Mutational analysis of a minibinder against a Methylobacter metallophosphoesterase

The target is a metallophosphoesterase family protein from Methylobacter, possibly a single domain of it. Its site is a largely helical surface where nonpolar side chains lie among threonines and charged residues.

Target sequence: MKKLINRLLKAKPYPTPALADDTRVYCIGDIHGRHDLLVQLLSRIRQDSAGFSGRVIMIYLGDFIDRGPQSREVIEELMRNTQPNIEYVYLRGNHEQTMLDFLHNDTVGLAWFTYGGQATLASYNAIGDKEMPNQREDFIAIQRQLLKKLPHAHYQFLKSTSFSYSIGSYFFVHAGIDPDCPLSRQKPDDLLWIRSEFTGSTKPFEKIIVHGHTITDEPELLPNRIGIDTGAYASGILTCLVLQADQQRLIQTRPE

Starting binder, 63 residues: MFDPRYFVEFLRENGVKDVNKEEKKAFKLFKKYMKIMYDEYKKMSEEELRKEFLKIKKKIKNF

Co-folded model of the target and the binder:
Amino acid sequence: MKKLINRLLKAKPYPTPALADDTRVYCIGDIHGRHDLLVQLLSRIRQDSAGFSGRVIMIYLGDFIDRGPQSREVIEELMRNTQPNIEYVYLRGNHEQTMLDFLHNDTVGLAWFTYGGQATLASYNAIGDKEMPNQREDFIAIQRQLLKKLPHAHYQFLKSTSFSYSIGSYFFVHAGIDPDCPLSRQKPDDLLWIRSEFTGSTKPFEKIIVHGHTITDEPELLPNRIGIDTGAYASGILTCLVLQADQQRLIQTRPE
Amino acid sequence: MFDPRYFVEFLRENGVKDVNKEEKKAFKLFKKYMKIMYDEYKKMSEEELRKEFLKIKKKIKNF
């Protein structure tokens, strides 16, 4: 019994790329405050979609904020740059969860600051008196500034983000999944934070997992997962995965 | 309230990927992190801090 079950698990086929023929997905990786790259990428996506009359879905994989200089502007762009005939899915990254947690718990502040949260705070002009906060009171003061200066609409946008989205043979998530759990029983902590336990797995999953979070020099198009975090905040390359029917292709920002 | 996830990611950002292999550096970072963010840790002895670190180390083993 166990040997047969193990053989069947090893022999499982990988999921076949499939979407409805009339549906196209544009999926965008980690932006991290690079508003300049987001605007360039959205222009390219509009050109790519101009002749397509079917269903268009835009999916953002999370990590809109931190590291890059224009986190506030990225959030504003995501909220305002919409078309009524396009469906939008905004997934939550671990950086958005960290910001949301900080709004209610100042003790997250040192960790968030270390993750690049200083850049987000600066973009909202929610900075303390010290360039290097080193006491809890410094983070309490920063938290109060952020609560005062964060627009209510931005807070509602961040709170409204989802942890996953599924369509056709694809499952979209910020970080990944626990390879040993069905998609229906995944824990939010894994969906936001998992790394090598997921990216190192060669197992076939129930669906092809499209994710960011773990940076690679080039996008990874594998039978069980597609990783599109190309480290845009440092590399200048923001990646969009384009999915239609059984096809997978890429649109990327250009240097400069 | 202390959340072990955020401490694990603080360690990672400071170059500690394996707490067992870099225990000395991890303990130094633990003391810095906890003393900055939690008043009760500021007055602990080195021995008390080490005991707390070992408890946290056990919690984060699977992260």

All structures here are predicted, and the binding outcomes are computed from them rather than measured.

In the starting design, binder helix 1 lies against target T114, Y115 and W193, with its R5 forming a salt bridge to target D189. Binder helix 2 and the following loop meet target T107, L110 and the stretch from N134 to F139.

The predicted binding outcome for M37Q/N62K/F63L, compared with the starting design, is a gain. In helix 2, M37 rests against target T107, L110, R136 and F139, whereas Q37 keeps only T107 and L110. Binder M1 gains a backbone hydrogen bond to target T107, and neither K62 nor L63 makes steady contact. Glutamine may suit the polar surroundings of T107, but its contribution is not isolated. This variant becomes the current lead.

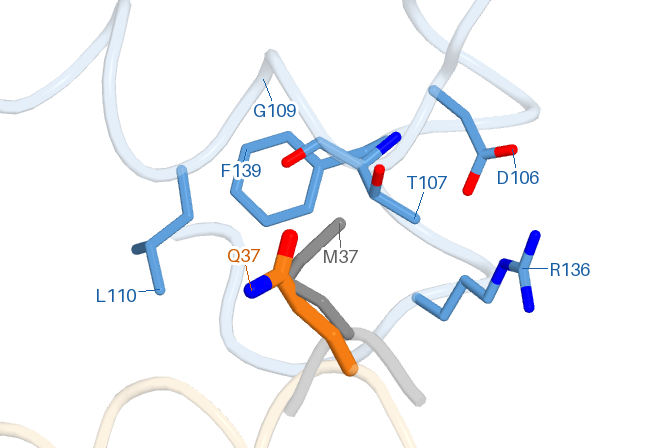
M37Q near target T107, L110, R136 and F139, with the old side chain gray, the new one orange and target residues blue. Each close-up shows one of several predicted models, with close polar atoms joined by dashes; some don't hold up in repeat predictions, and the text doesn't count them.

E13R makes predicted binding much weaker. E13, in helix 1, lies against target T114 and Y115. Arginine hydrogen-bonds to the T114 backbone but loses Y115 and brings a positive charge close to target R67, so repulsion is a likely cause.

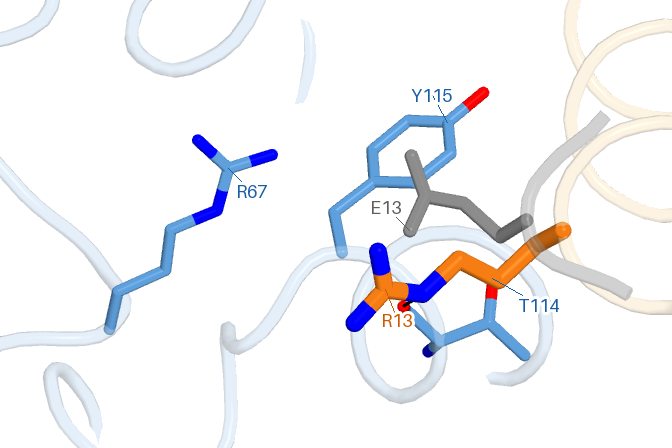
E13R beside target R67, T114 and Y115.

With Q37E, the binder is expected to grip the target far worse. Glutamate adds contact with target F139 and a hydrogen bond to the L110 backbone, but sits near the acidic D106. Because the side chain hardly changes in size, its new charge probably outweighs those additions.

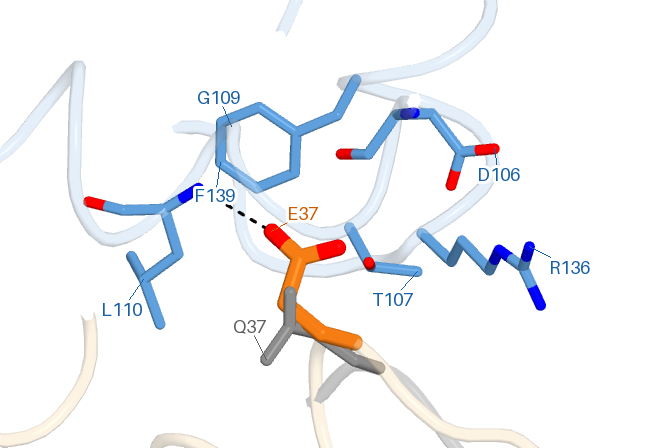
Q37E among target D106, T107, L110 and F139.

For Y6N, the computed outcome against the current lead is a large loss. Y6 reaches from helix 1 to target T98, D101, V108, A111 and W193, and hydrogen-bonds to D101. The variant cannot be placed reliably on the target, plausibly because asparagine is too small to span this surface.

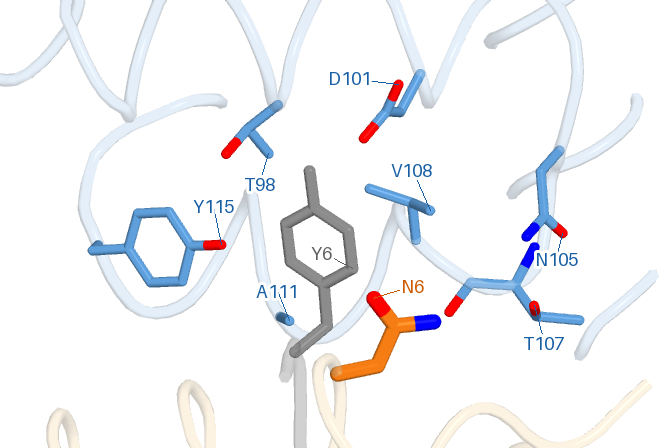
Y6N laid onto the earlier design's pose, with target T98, D101, V108 and A111.

Q37M/R50Y/L63F makes modelled binding weaker. The restored methionine touches target F139 as well as T107 and L110, while binder M1 loses backbone hydrogen bonds to target N105 and T107. Y50 and F63 have no steady partner. The result fits a preference for glutamine at position 37, although the other mutations may contribute.

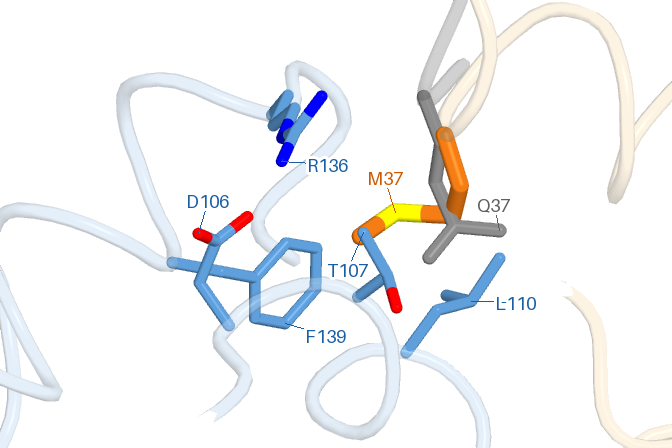
Q37M near target T107, L110 and F139.

With M1S/Y6F/I36A, the predicted grip is far worse, and no dependable binding pose emerges. Phenylalanine lacks the hydroxyl with which Y6 can bond to target D101. Alanine removes most of the helix 2 side chain that meets target L110, N134 and Q135, while M1 had bonded through the backbone. The three effects cannot be separated.

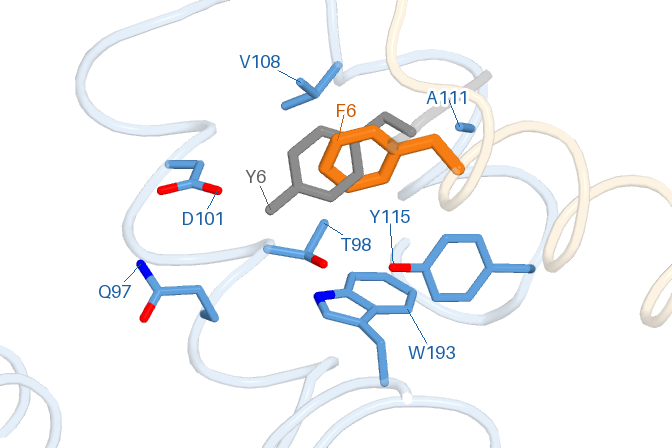
Y6F among target T98, D101, V108, A111 and W193.

Relative to the current lead, D39P yields a predicted gain. D39, at the start of helix 3, has no steady contact, whereas proline rests against target R136. Binder Q37 also gains contact with target F139 and a hydrogen bond to the L110 backbone. Proline often suits the beginning of a helix and may steady the neighbouring turn. The mutation is carried forward.

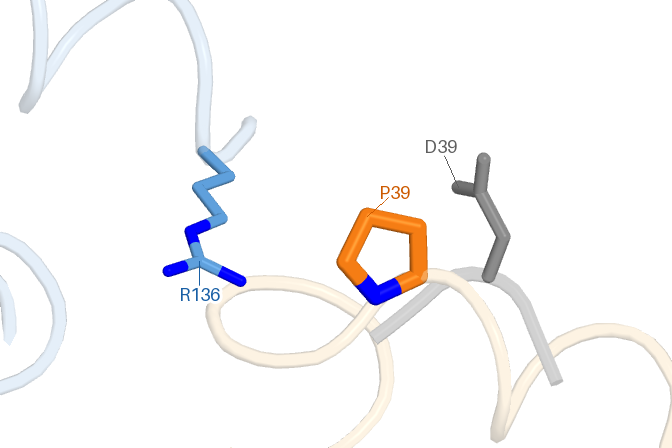
D39P beside target R136.

R5Y/E9A/Q37F makes computed binding much weaker and leaves the binder's placement uncertain. In the lead, R5 pairs with target D189, E9 lies against target Y115 and W193, and Q37 hydrogen-bonds to the target backbone at D106, T107 and L110. The mutations remove these side chains from both contacting helices at once, so any could be responsible.

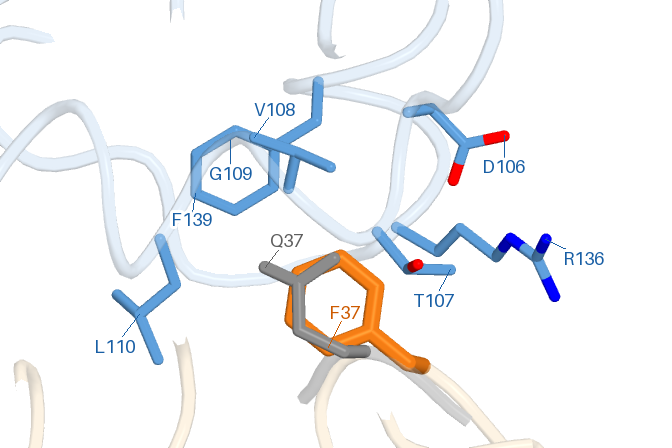
Q37F near target D106, T107, L110 and F139.

With V8K/R12Y, the binder is predicted to grip about as well as the current lead, which is retained. In helix 1, tyrosine replaces a like-charge approach to target R195 with a packing contact. Position 8 has no steady contact before or after. Elsewhere, binder Y6 gains contact with target Y115, and binder E13 forms a salt bridge with target R67.

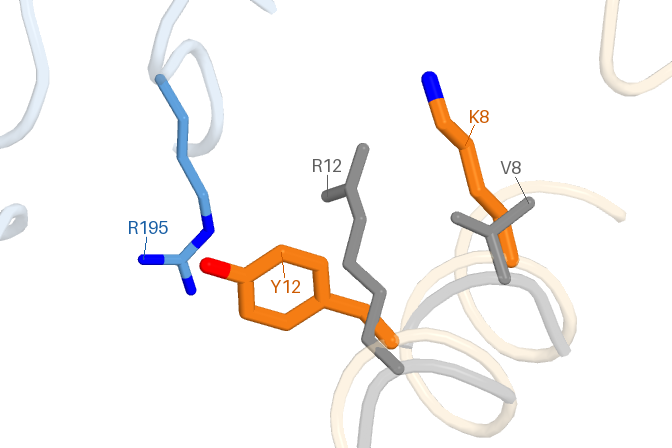
V8K and R12Y shown with target R195.

For R12Y alone, the modelled outcome against the same lead is a loss. Y12 again lies against target R195, so removing the apparent repulsion is not enough to help. K8 seems to offset the cost in the preceding variant, perhaps indirectly, but the contacts do not explain the cost itself.

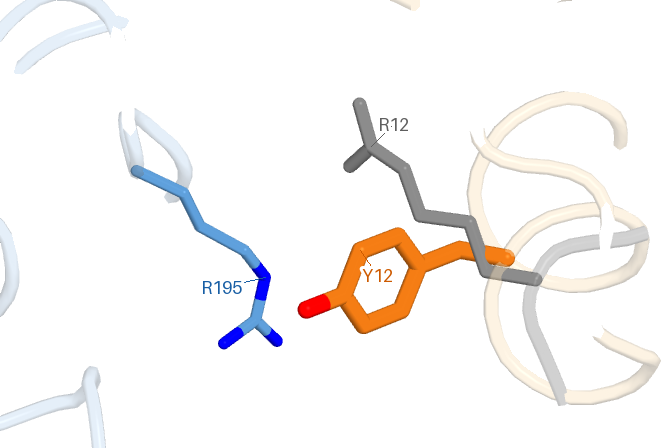
R12Y beside target R195.

Y6F/Q37F makes predicted binding much weaker, with no reliable pose. Both mutations remove hydrogen-bonding groups, the hydroxyl facing target D101 and the amide facing the backbone of D106, T107 and L110. A nonpolar ring is probably a poor substitute at one or both positions.

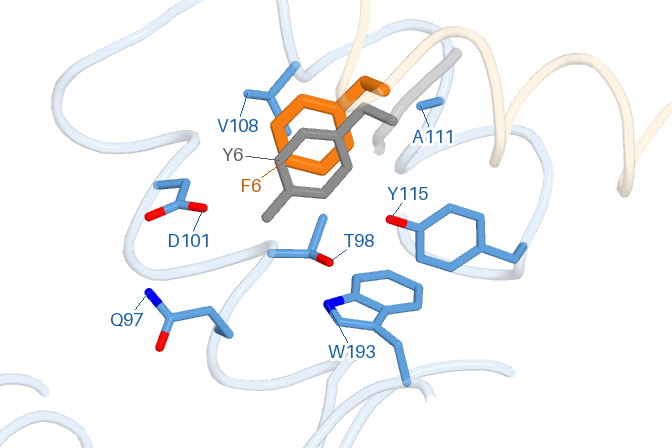
Y6F laid onto the earlier design's pose, with target T98, D101, A111 and W193.

With E9N/N14S/Q37K, the expected grip is far worse, and the binder finds no well-defined position. E9N shortens a side chain that meets target Y115 and W193, while N14 only grazes target T114. Lysine cannot reproduce the donor and acceptor pair of the Q37 amide, which may account for part of the loss.

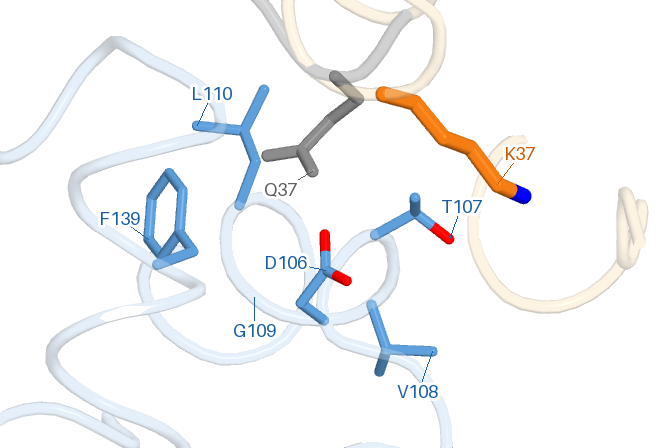
Q37K near target D106, T107, L110 and F139.

The computed outcome for E9A/E13P, set against the current lead, is a large loss. The two glutamates together cover target T114, Y115 and W193, and without them the complex is not modelled with confidence. Alanine offers less surface, and proline within helix 1 may disrupt its backbone hydrogen bonds.

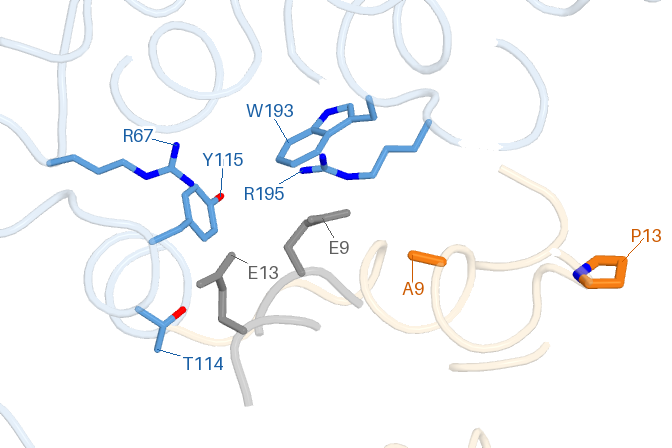
E9A and E13P laid onto the earlier design's pose, with target R67, T114, Y115, W193 and R195.

Q37F/E52L makes modelled binding much weaker, again without a trustworthy pose. E52, in helix 4, has no steady target contact, so the likelier cause is a bulky ring replacing the Q37 amide against the target backbone. An effect of E52L on the binder's fold cannot be excluded.

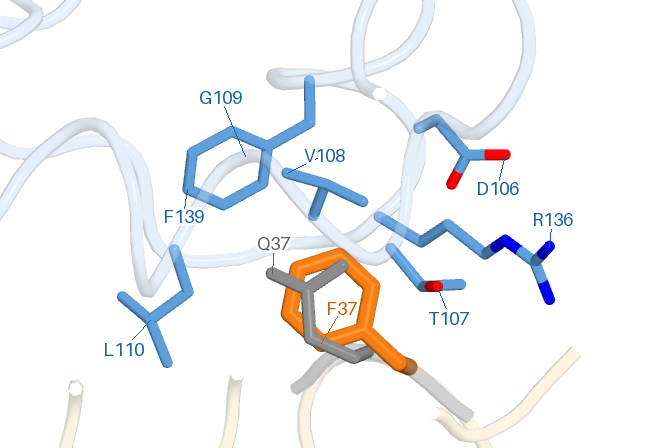
Q37F among target D106, T107, L110, R136 and F139.

With D3N/N14L, the binder is predicted to grip the target better. D3, in the N-terminal loop, holds a negative charge near target D101, whereas the neutral N3 makes no steady contact. In helix 1, L14 settles against target T114, which N14 only brushed. Binder E9 gains a salt bridge to target R195, while M1 loses its backbone bond to target N105. Reduced repulsion and fuller packing may both contribute, and this variant becomes the current lead.

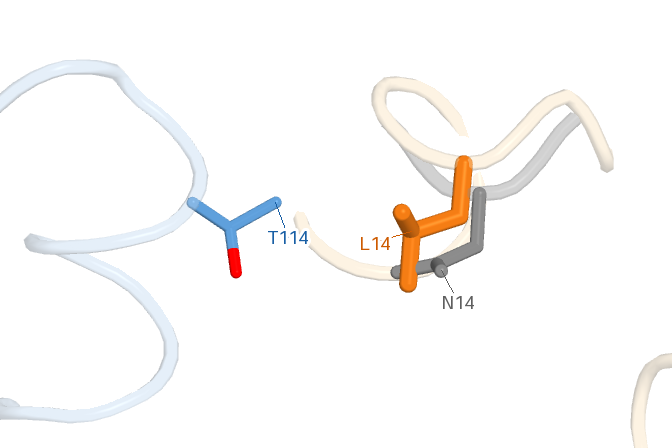
N14L beside target T114.

The predicted outcome for E9R/R12M/L63V, compared with this lead, is a large loss. R9 still meets target Y115 and W193 but forms its salt bridge with D189 instead of R195. M12 gives up contact with target R195, and V63 loses a marginal touch on D189. Binder R5 and Y6 both lose contact with W193, suggesting that the mutations together unsettle helix 1.

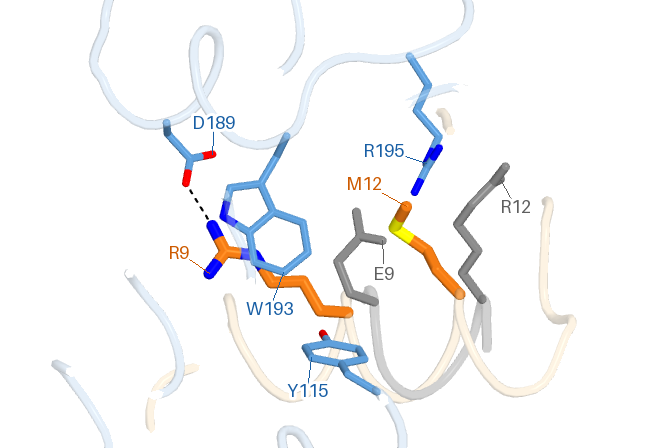
E9R and R12M near target Y115, D189, W193 and R195.

The best design overall carries D3N/N14L/M37Q/D39P/N62K/F63L. It is predicted to bind far better than the starting design, and its interface is modelled with confidence.

Final sequence: MFNPRYFVEFLRELGVKDVNKEEKKAFKLFKKYMKIQYPEYKKMSEEELRKEFLKIKKKIKKL

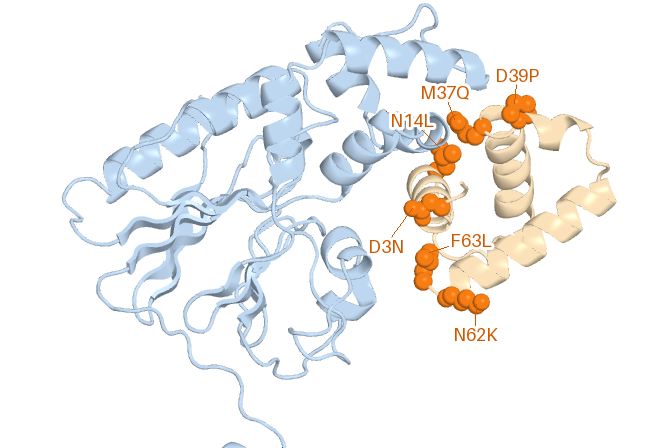
The final complex, with the target pale blue, the binder pale orange and side chains that differ from the start as orange spheres.

The predictions favor a binder that holds two patches of this target. On helix 1, they favor tyrosine at position 6, spanning target T98, V108, A111 and W193 while bonding to D101. The best design also pairs R5 with target D189 and E9 with target R195, and sets the nonpolar F10 and L14 against target T114. Arginine fares better than tyrosine at position 12, and glutamate far better than arginine at position 13.

Around helix 2, binder Y33, I36 and Y38 cover target L110 and T107. The predictions favor a neutral amide at position 37 that can bond to the target backbone, and proline at position 39 against target R136. They disfavor a positive charge at position 13 near target R67, a negative charge at position 37 near target D106, and possibly one at position 3 near target D101. Asparagine at position 6 also fares poorly. So do variants with phenylalanine at 6 or 37, lysine at 37, proline at 13 or a replacement for E9, although these appear only in combination with other mutations.